User: A phenylalanine on a strand stands out at this site on the target, a Christensenella protein with a HicB-like antitoxin domain.

The target is: MCKYSYPAVFKKEHTLYIGHFPDLDCPIAFGHSFEDAYEMAEEELLLLLYDREAGHKSIPHPTPAGKIAEEQGNIVLVIMIDTQTVSGP

The starting minibinder is: NRVIRRIKRVFKIADEVINDPAYSPETKQEVLSYILYVLSRLLKRLLSKLDKNINEKEIIELLKKQAPKYDKTEKYKRLKKELEKILKKQ

Here is the predicted structure of the unmutated complex.
């Protein structure tokens, strides 16, 4: 099974959108539009999980998006990826 | 090369954030942490292609030696410079 779903939280600071994954200890995604930050978050999640699968490492369980506290101005949504879509080495 | 293009995009945004006083110190720290993560991951991939005998522990130790421990901004600048050297040797 190579499909994963994780909640991501995005905020805007100045002109930059910044997103992170509460369940993953990876850093952040960012872009000058929400769409750019979302695309970056999707790509980084895909590569992180692909690398963990290839290394036979544990993959953290996602927190349900409904349990993530809503803060003013933040965008919470679920990002789904399929590690089978990674272009080959 | 998609990997190289992604590295360049990440560096461009990081340079904009680090050099712009309108961004909070917290945002600068978040961006620098991400860049260090991305650099370590990408260096592991590039070094694996160039020398199958190099392992992750050697790469991680090399990155630690190149980053000054007292300032994440200096860690970013040094790692960026070292990665650019490796990419040019391609």
């Amino acid at each position: 099974m190579c499909k994963y779903s994780y909640p991501a939280v995005f905020k805007k600071e100045h002109t930059l959108y910044i997103g992170h994954f509460p369940d993953l200890d990876c850093p952040i995604a960012f872009g000058h539009s929400f769409e750019d930050a979302y695309e970056m978050a999707e790509e980084e999640l895909l590569l992180l999980l692909y690398d963990r699968e290839a290394g036979h490492k544990s993959i953290p369980h996602p927190t349900p998006a409904g349990k993530i506290a809503e803060e003013q101005g933040n965008i919470v949504l679920v990002i789904m990826i399929d590690t089978q879509t990674v272009s080959g080495p | 090369n998609r990997v190289i293009r992604r590295i360049k995009r990440v560096f461009k945004i990081a340079d904009e954030v680090i050099n712009d006083p309108a961004y909070s110190p917290e945002t600068k720290q978040e961006v620098l942490s991400y860049i260090l993560y991305v650099l370590s991951r990408l260096l592991k991939r590039l070094l694996s292609k160039l020398d199958k005998n190099i392992n992750e522990k050697e790469i991680i130790e090399l990155l630690k030696k190149q980053a000054p421990k007292y300032d994440k901004t200096e860690k970013y600048k040094r790692l960026k410079k070292e990665l650019e050297k490796i990419l040019k040797k391609q």

How are replacements in the binder judged?

Expert: Structures and outcomes alike are computed from a modelled interface, not measured. Each variant is compared with the working design, the best so far.

User: Should V10->I/Y34->N, in helices 1 and 2 respectively, be avoided?

Expert: The starting binder has no reliable placement, so the old contacts are unknown. The pair is predicted to be neutral. Placement stays uncertain, and neither replacement is kept.

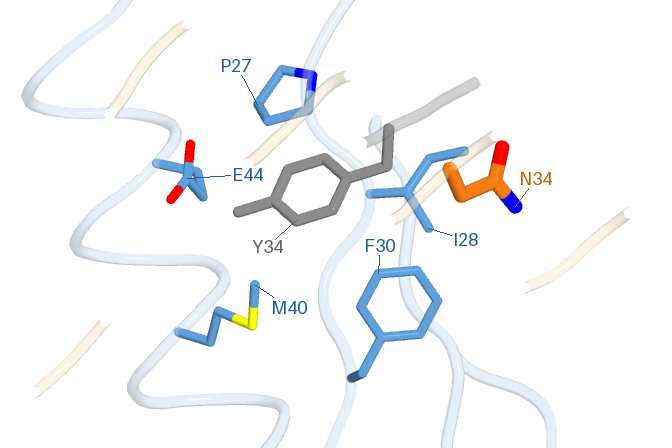
Y34->N near target I28 and F30, with the old side chain gray, the new orange and target residues blue. The close-ups each come from a single predicted structure, whose polar contacts are dashed; the text counts only contacts that most of the models share.

User: Is R9->Q/Y34->W, in the same helices, deleterious?

Expert: No, it is predicted to be neutral. The binder still finds no clear position, and the start stays.

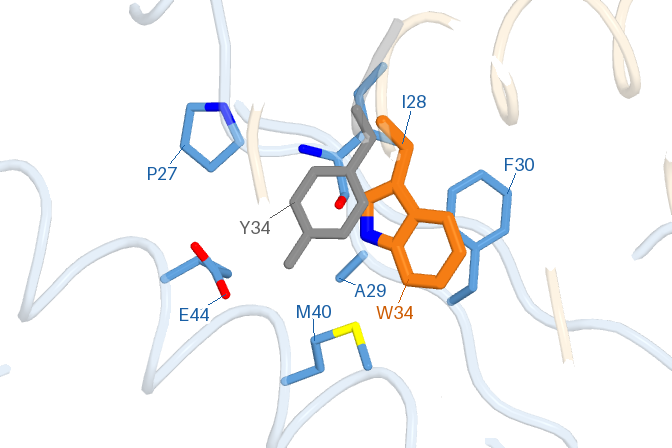
Y34->W near target I28, F30 and M40.

User: Would S33->A/Y34->K/Y37->K, all in helix 2, help or hurt?

Expert: Neither, by prediction. Docking remains unresolved, and nothing carries forward.

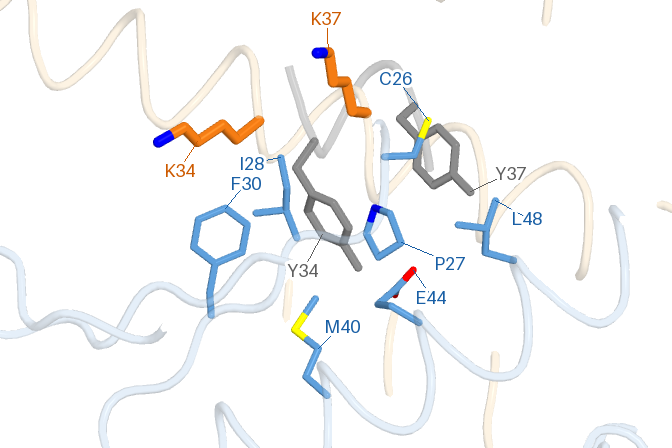
Y34->K/Y37->K near target C26, I28 and F30.

User: Say helix 2 gets I35->V/Y37->M. Gain, loss or no real change?

Expert: No real predicted change. V35 does rest against target F30 and M37 against target C26, but the start remains the working design.

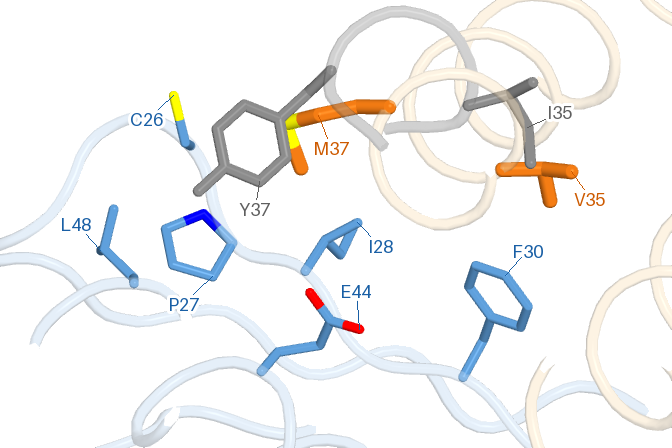
I35->V/Y37->M near target C26 and F30.

User: Does R6->N/A22->E/R45->L, spanning helix 1, a loop and helix 2, compromise the design?

Expert: No, its computed binding matches the start. It too lacks a dependable placement and is set aside.

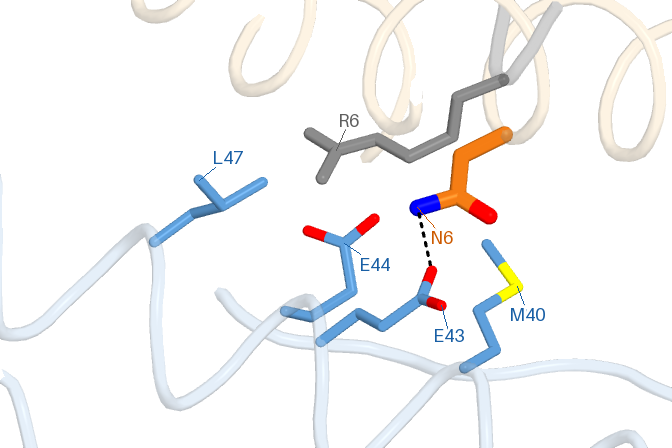
R6->N near target M40, E43 and E44.

User: After R6->L in helix 1 and T27->E/Y34->L in helix 2, does predicted binding go down?

Expert: No, it goes up, and this becomes the working design. L6 lies against target E43, E27 hydrogen-bonds to target H14, and L34 nestles against target I18 and F30. Leucine plausibly suits that hydrophobic strand surface, though no replacement is tested alone.

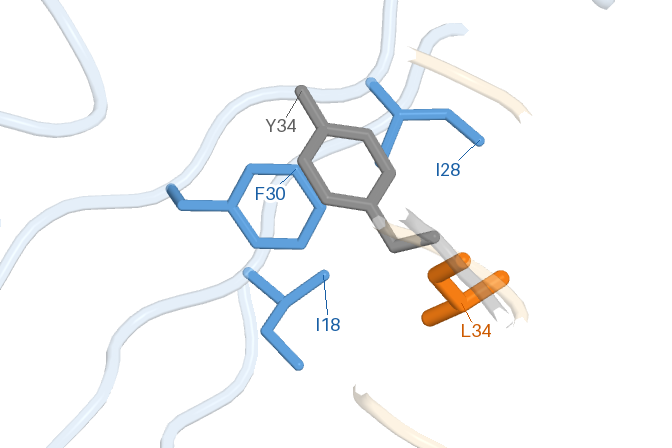
Y34->L near target I18, I28 and F30, with the old binder overlaid on the new pose.

User: Should E16->D/A22->K/E27->R be avoided?

Expert: E16, in helix 1, hydrogen-bonds to target H32, while A22 grazes target H14 and E27 bonds to it. The variant is predicted to be neutral and is not kept. D16 retains its bond and K22 still only grazes. R27 trades target H14 for a salt bridge with target E13, perhaps an even exchange.

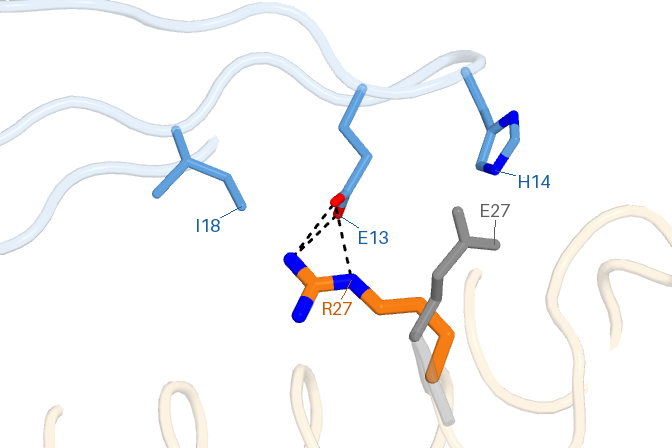
E27->R near target E13 and H14.

User: Is Y23->F/K49->Y, both in loops, deleterious?

Expert: Y23 leans on target H14, and K49 has no lasting contact. The pair is predicted to be advantageous, and both carry forward. F23 keeps the histidine contact, while Y49 hydrogen-bonds to target D51. That added bond is the likelier cause.

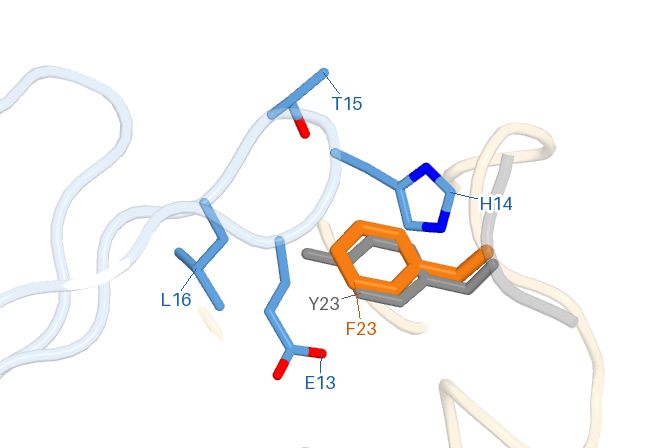
Y23->F near target E13 and H14.

User: Would E16->D/R45->M/K69->G help or hurt?

Expert: E16 bonds to target H32, R45 touches target L47 and salt-bridges target D51, and loop residue K69 has no steady partner. Predicted binding hardly moves, so the working design stays. D16 preserves its bond, and M45 keeps the leucine contact without the bridge, suggesting that bridge is dispensable.

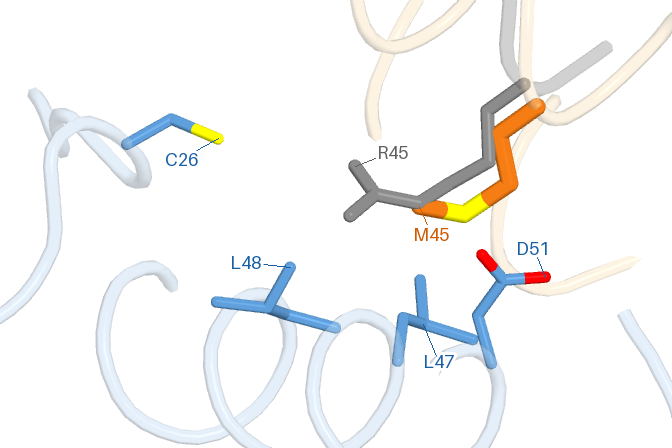
R45->M near target L47, L48 and D51.

User: Say the binder gets S40->V/R45->M/Y70->K. Gain, loss or no real change?

Expert: Unlike R45, neither S40 in helix 2 nor Y70 in a loop consistently reaches the target. No real change is predicted, and nothing is kept. V40 and K70 remain unengaged, and M45 again meets target L47 without the bridge.

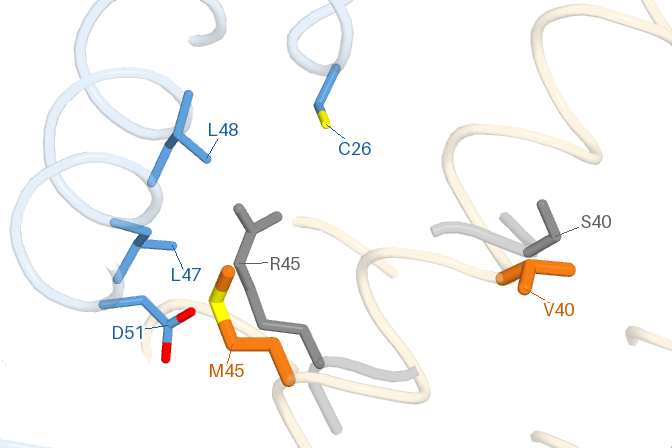
S40->V/R45->M with target C26, L47 and D51.

User: Does A22->V/R41->S/N53->K compromise the working design?

Expert: A22 now touches target H14 and makes a backbone hydrogen bond with it. R41, in helix 2, rests on target C26, and loop residue N53 has no stable contact. Predicted binding is level, so nothing carries forward. V22 preserves alanine's contacts and S41 only brushes the cysteine, a loss perhaps offset by L34 reaching target I28.

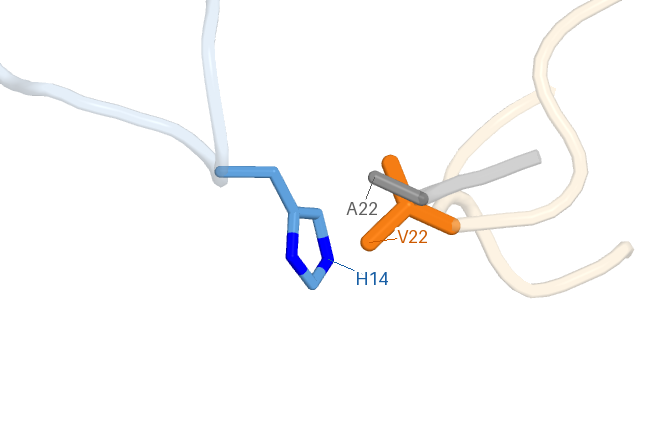
A22->V beside target H14.

User: After A22->V/V38->T/R45->M, does predicted binding go down?

Expert: Beforehand, A22 holds target H14, V38 in helix 2 sits on target I28 and F30, and R45 engages target L47 and D51. Predicted binding rises sharply, making this the working design.

V22 retains the histidine contacts. T38 keeps valine's partners, adds target P27 and hydrogen-bonds to the backbone of target I28. M45 spreads across target P27, L47 and L48, while L6 gains target M40 and E44. Threonine offers a hydroxyl on a valine-like shape and may be the key, since the other replacements also appear in neutral variants, but they could be acting together.

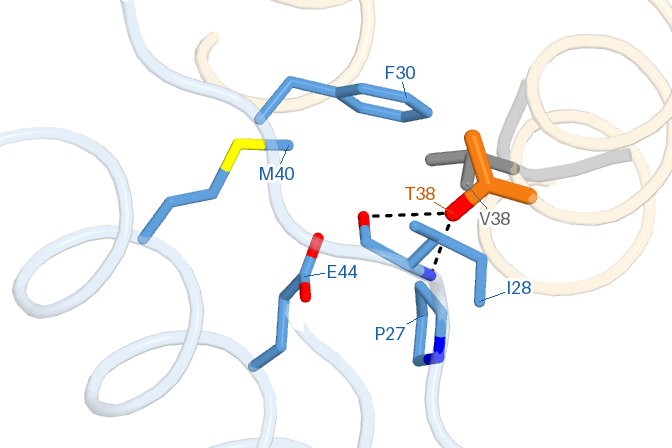
V38->T near target P27, I28 and F30.

User: Should V3->L/E16->D/Y37->K be avoided?

Expert: V3, in helix 1, skims target L47, E16 bonds to target H32, and Y37 lies on target I28. Yes, predicted binding drops steeply, and the variant is discarded. L3 and D16 behave like their predecessors, but K37 leaves the isoleucine and scarcely reaches target C26. V22 also loses its backbone bond, and T38 its contact with target P27. Removing the ring may loosen the wider interface.

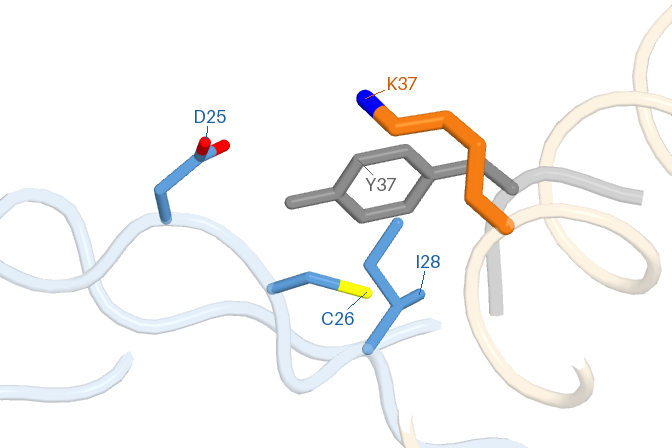
Y37->K near target D25, C26 and I28.

User: Is N1->S/V10->I/Y37->K deleterious?

Expert: N1, at the binder's tip, has no regular partner, V10 grazes target M40, and Y37 covers target I28. Yes, it is predicted to be deleterious and is not kept. S1 brushes target P89, I10 presses on target M40, and K37 salt-bridges target D25 while retaining the isoleucine. However, L6 loses target M40 and E44, and I13 loses target H32, which may outweigh those gains.

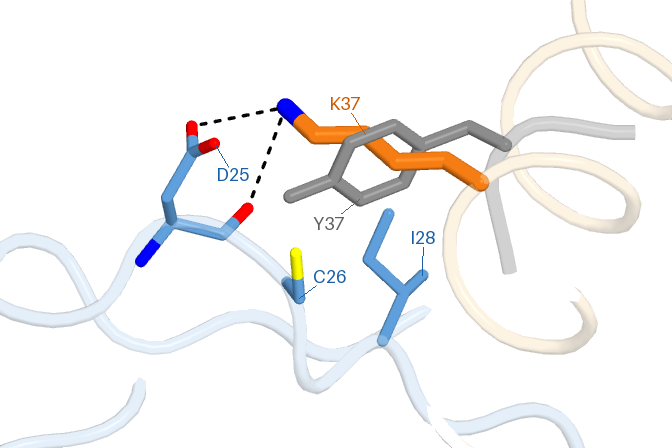
Y37->K with target D25, C26 and I28.

User: Would I13->L/Y37->F/S48->N help or hurt?

Expert: I13, in helix 1, fits against target L16, F30 and H32. In helix 2, Y37 meets target I28 and S48 hydrogen-bonds to target D51. The variant is predicted to hurt badly, so the working design stands. F37 keeps its contact, but L13 loses the histidine, N48 loses the bond, and Y49 slips off target L47. Exact side-chain shape may matter here, though the blame cannot be divided.

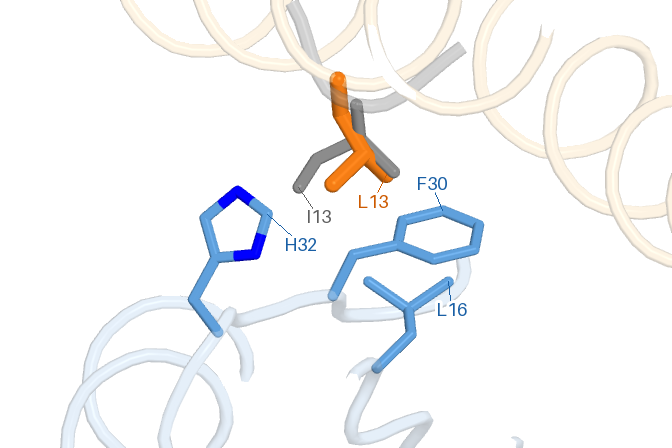
I13->L near target L16, F30 and H32.

User: Say the binder gets R2->E/R9->G/R41->K. Gain, loss or no real change?

Expert: In helix 1, R2 salt-bridges target E43, while R9 bonds to the backbone of target D36 and lies on target M40. R41 bonds to the backbone of target D25 and touches target P27. A large loss is predicted, and the variant is dropped. E2 puts negative charge beside target E43, and G9 loses the arginine's contacts, although K41 salt-bridges target D25. Repulsion, lost packing and glycine's tendency to destabilize helices could all contribute.

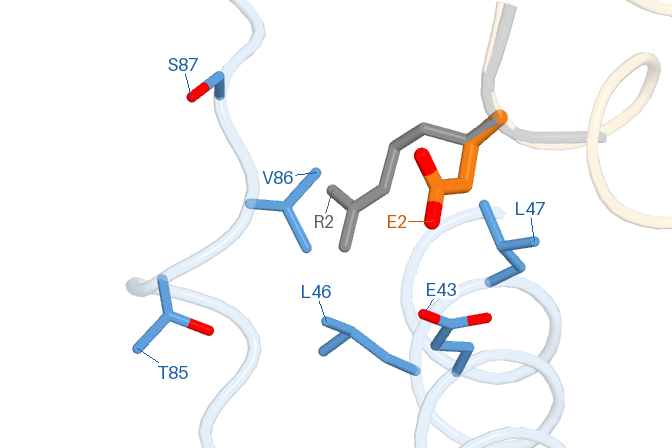
R2->E near target E43 and L47.

User: Which design is best overall?

Expert: The one carrying R6->L/A22->V/Y23->F/T27->E/Y34->L/V38->T/R45->M/K49->Y. It is predicted to bind far better than the start, with a confidently modelled interface.

Its sequence is: NRVIRLIKRVFKIADEVINDPVFSPEEKQEVLSLILYTLSRLLKMLLSYLDKNINEKEIIELLKKQAPKYDKTEKYKRLKKELEKILKKQ

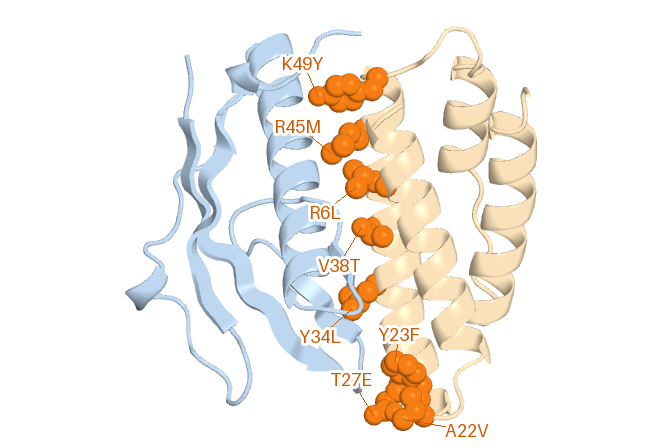
The final complex, with the target pale blue, the binder pale orange and side chains that differ from the start as orange spheres.

User: What does this target want from a binder?

Expert: The predictions favor hydrophobic side chains around target F30, supplied by I13, L34 and I35, with a small hydroxyl-bearing T38 bonding to the neighboring target backbone. They also favor nonpolar packing from L6 on target M40 and from M45 across target P27, L47 and L48, with aromatic Y37 on target I28.

Around that core, they favor positive R2 beside target E43, long hydrogen-bond donors at R9 and R41, acidic E16 and E27 facing target H32 and H14, and hydroxyl-bearing S48 and Y49 near target D51. V22 and F23 add packing against target H14.

They disfavor variants that put an acid at binder position 2 with glycine at 9, put lysine at 37 in the established interface, or reshape 13, 37 and 48 together. Because the replacements come in groups, each preference for a single position remains an inference.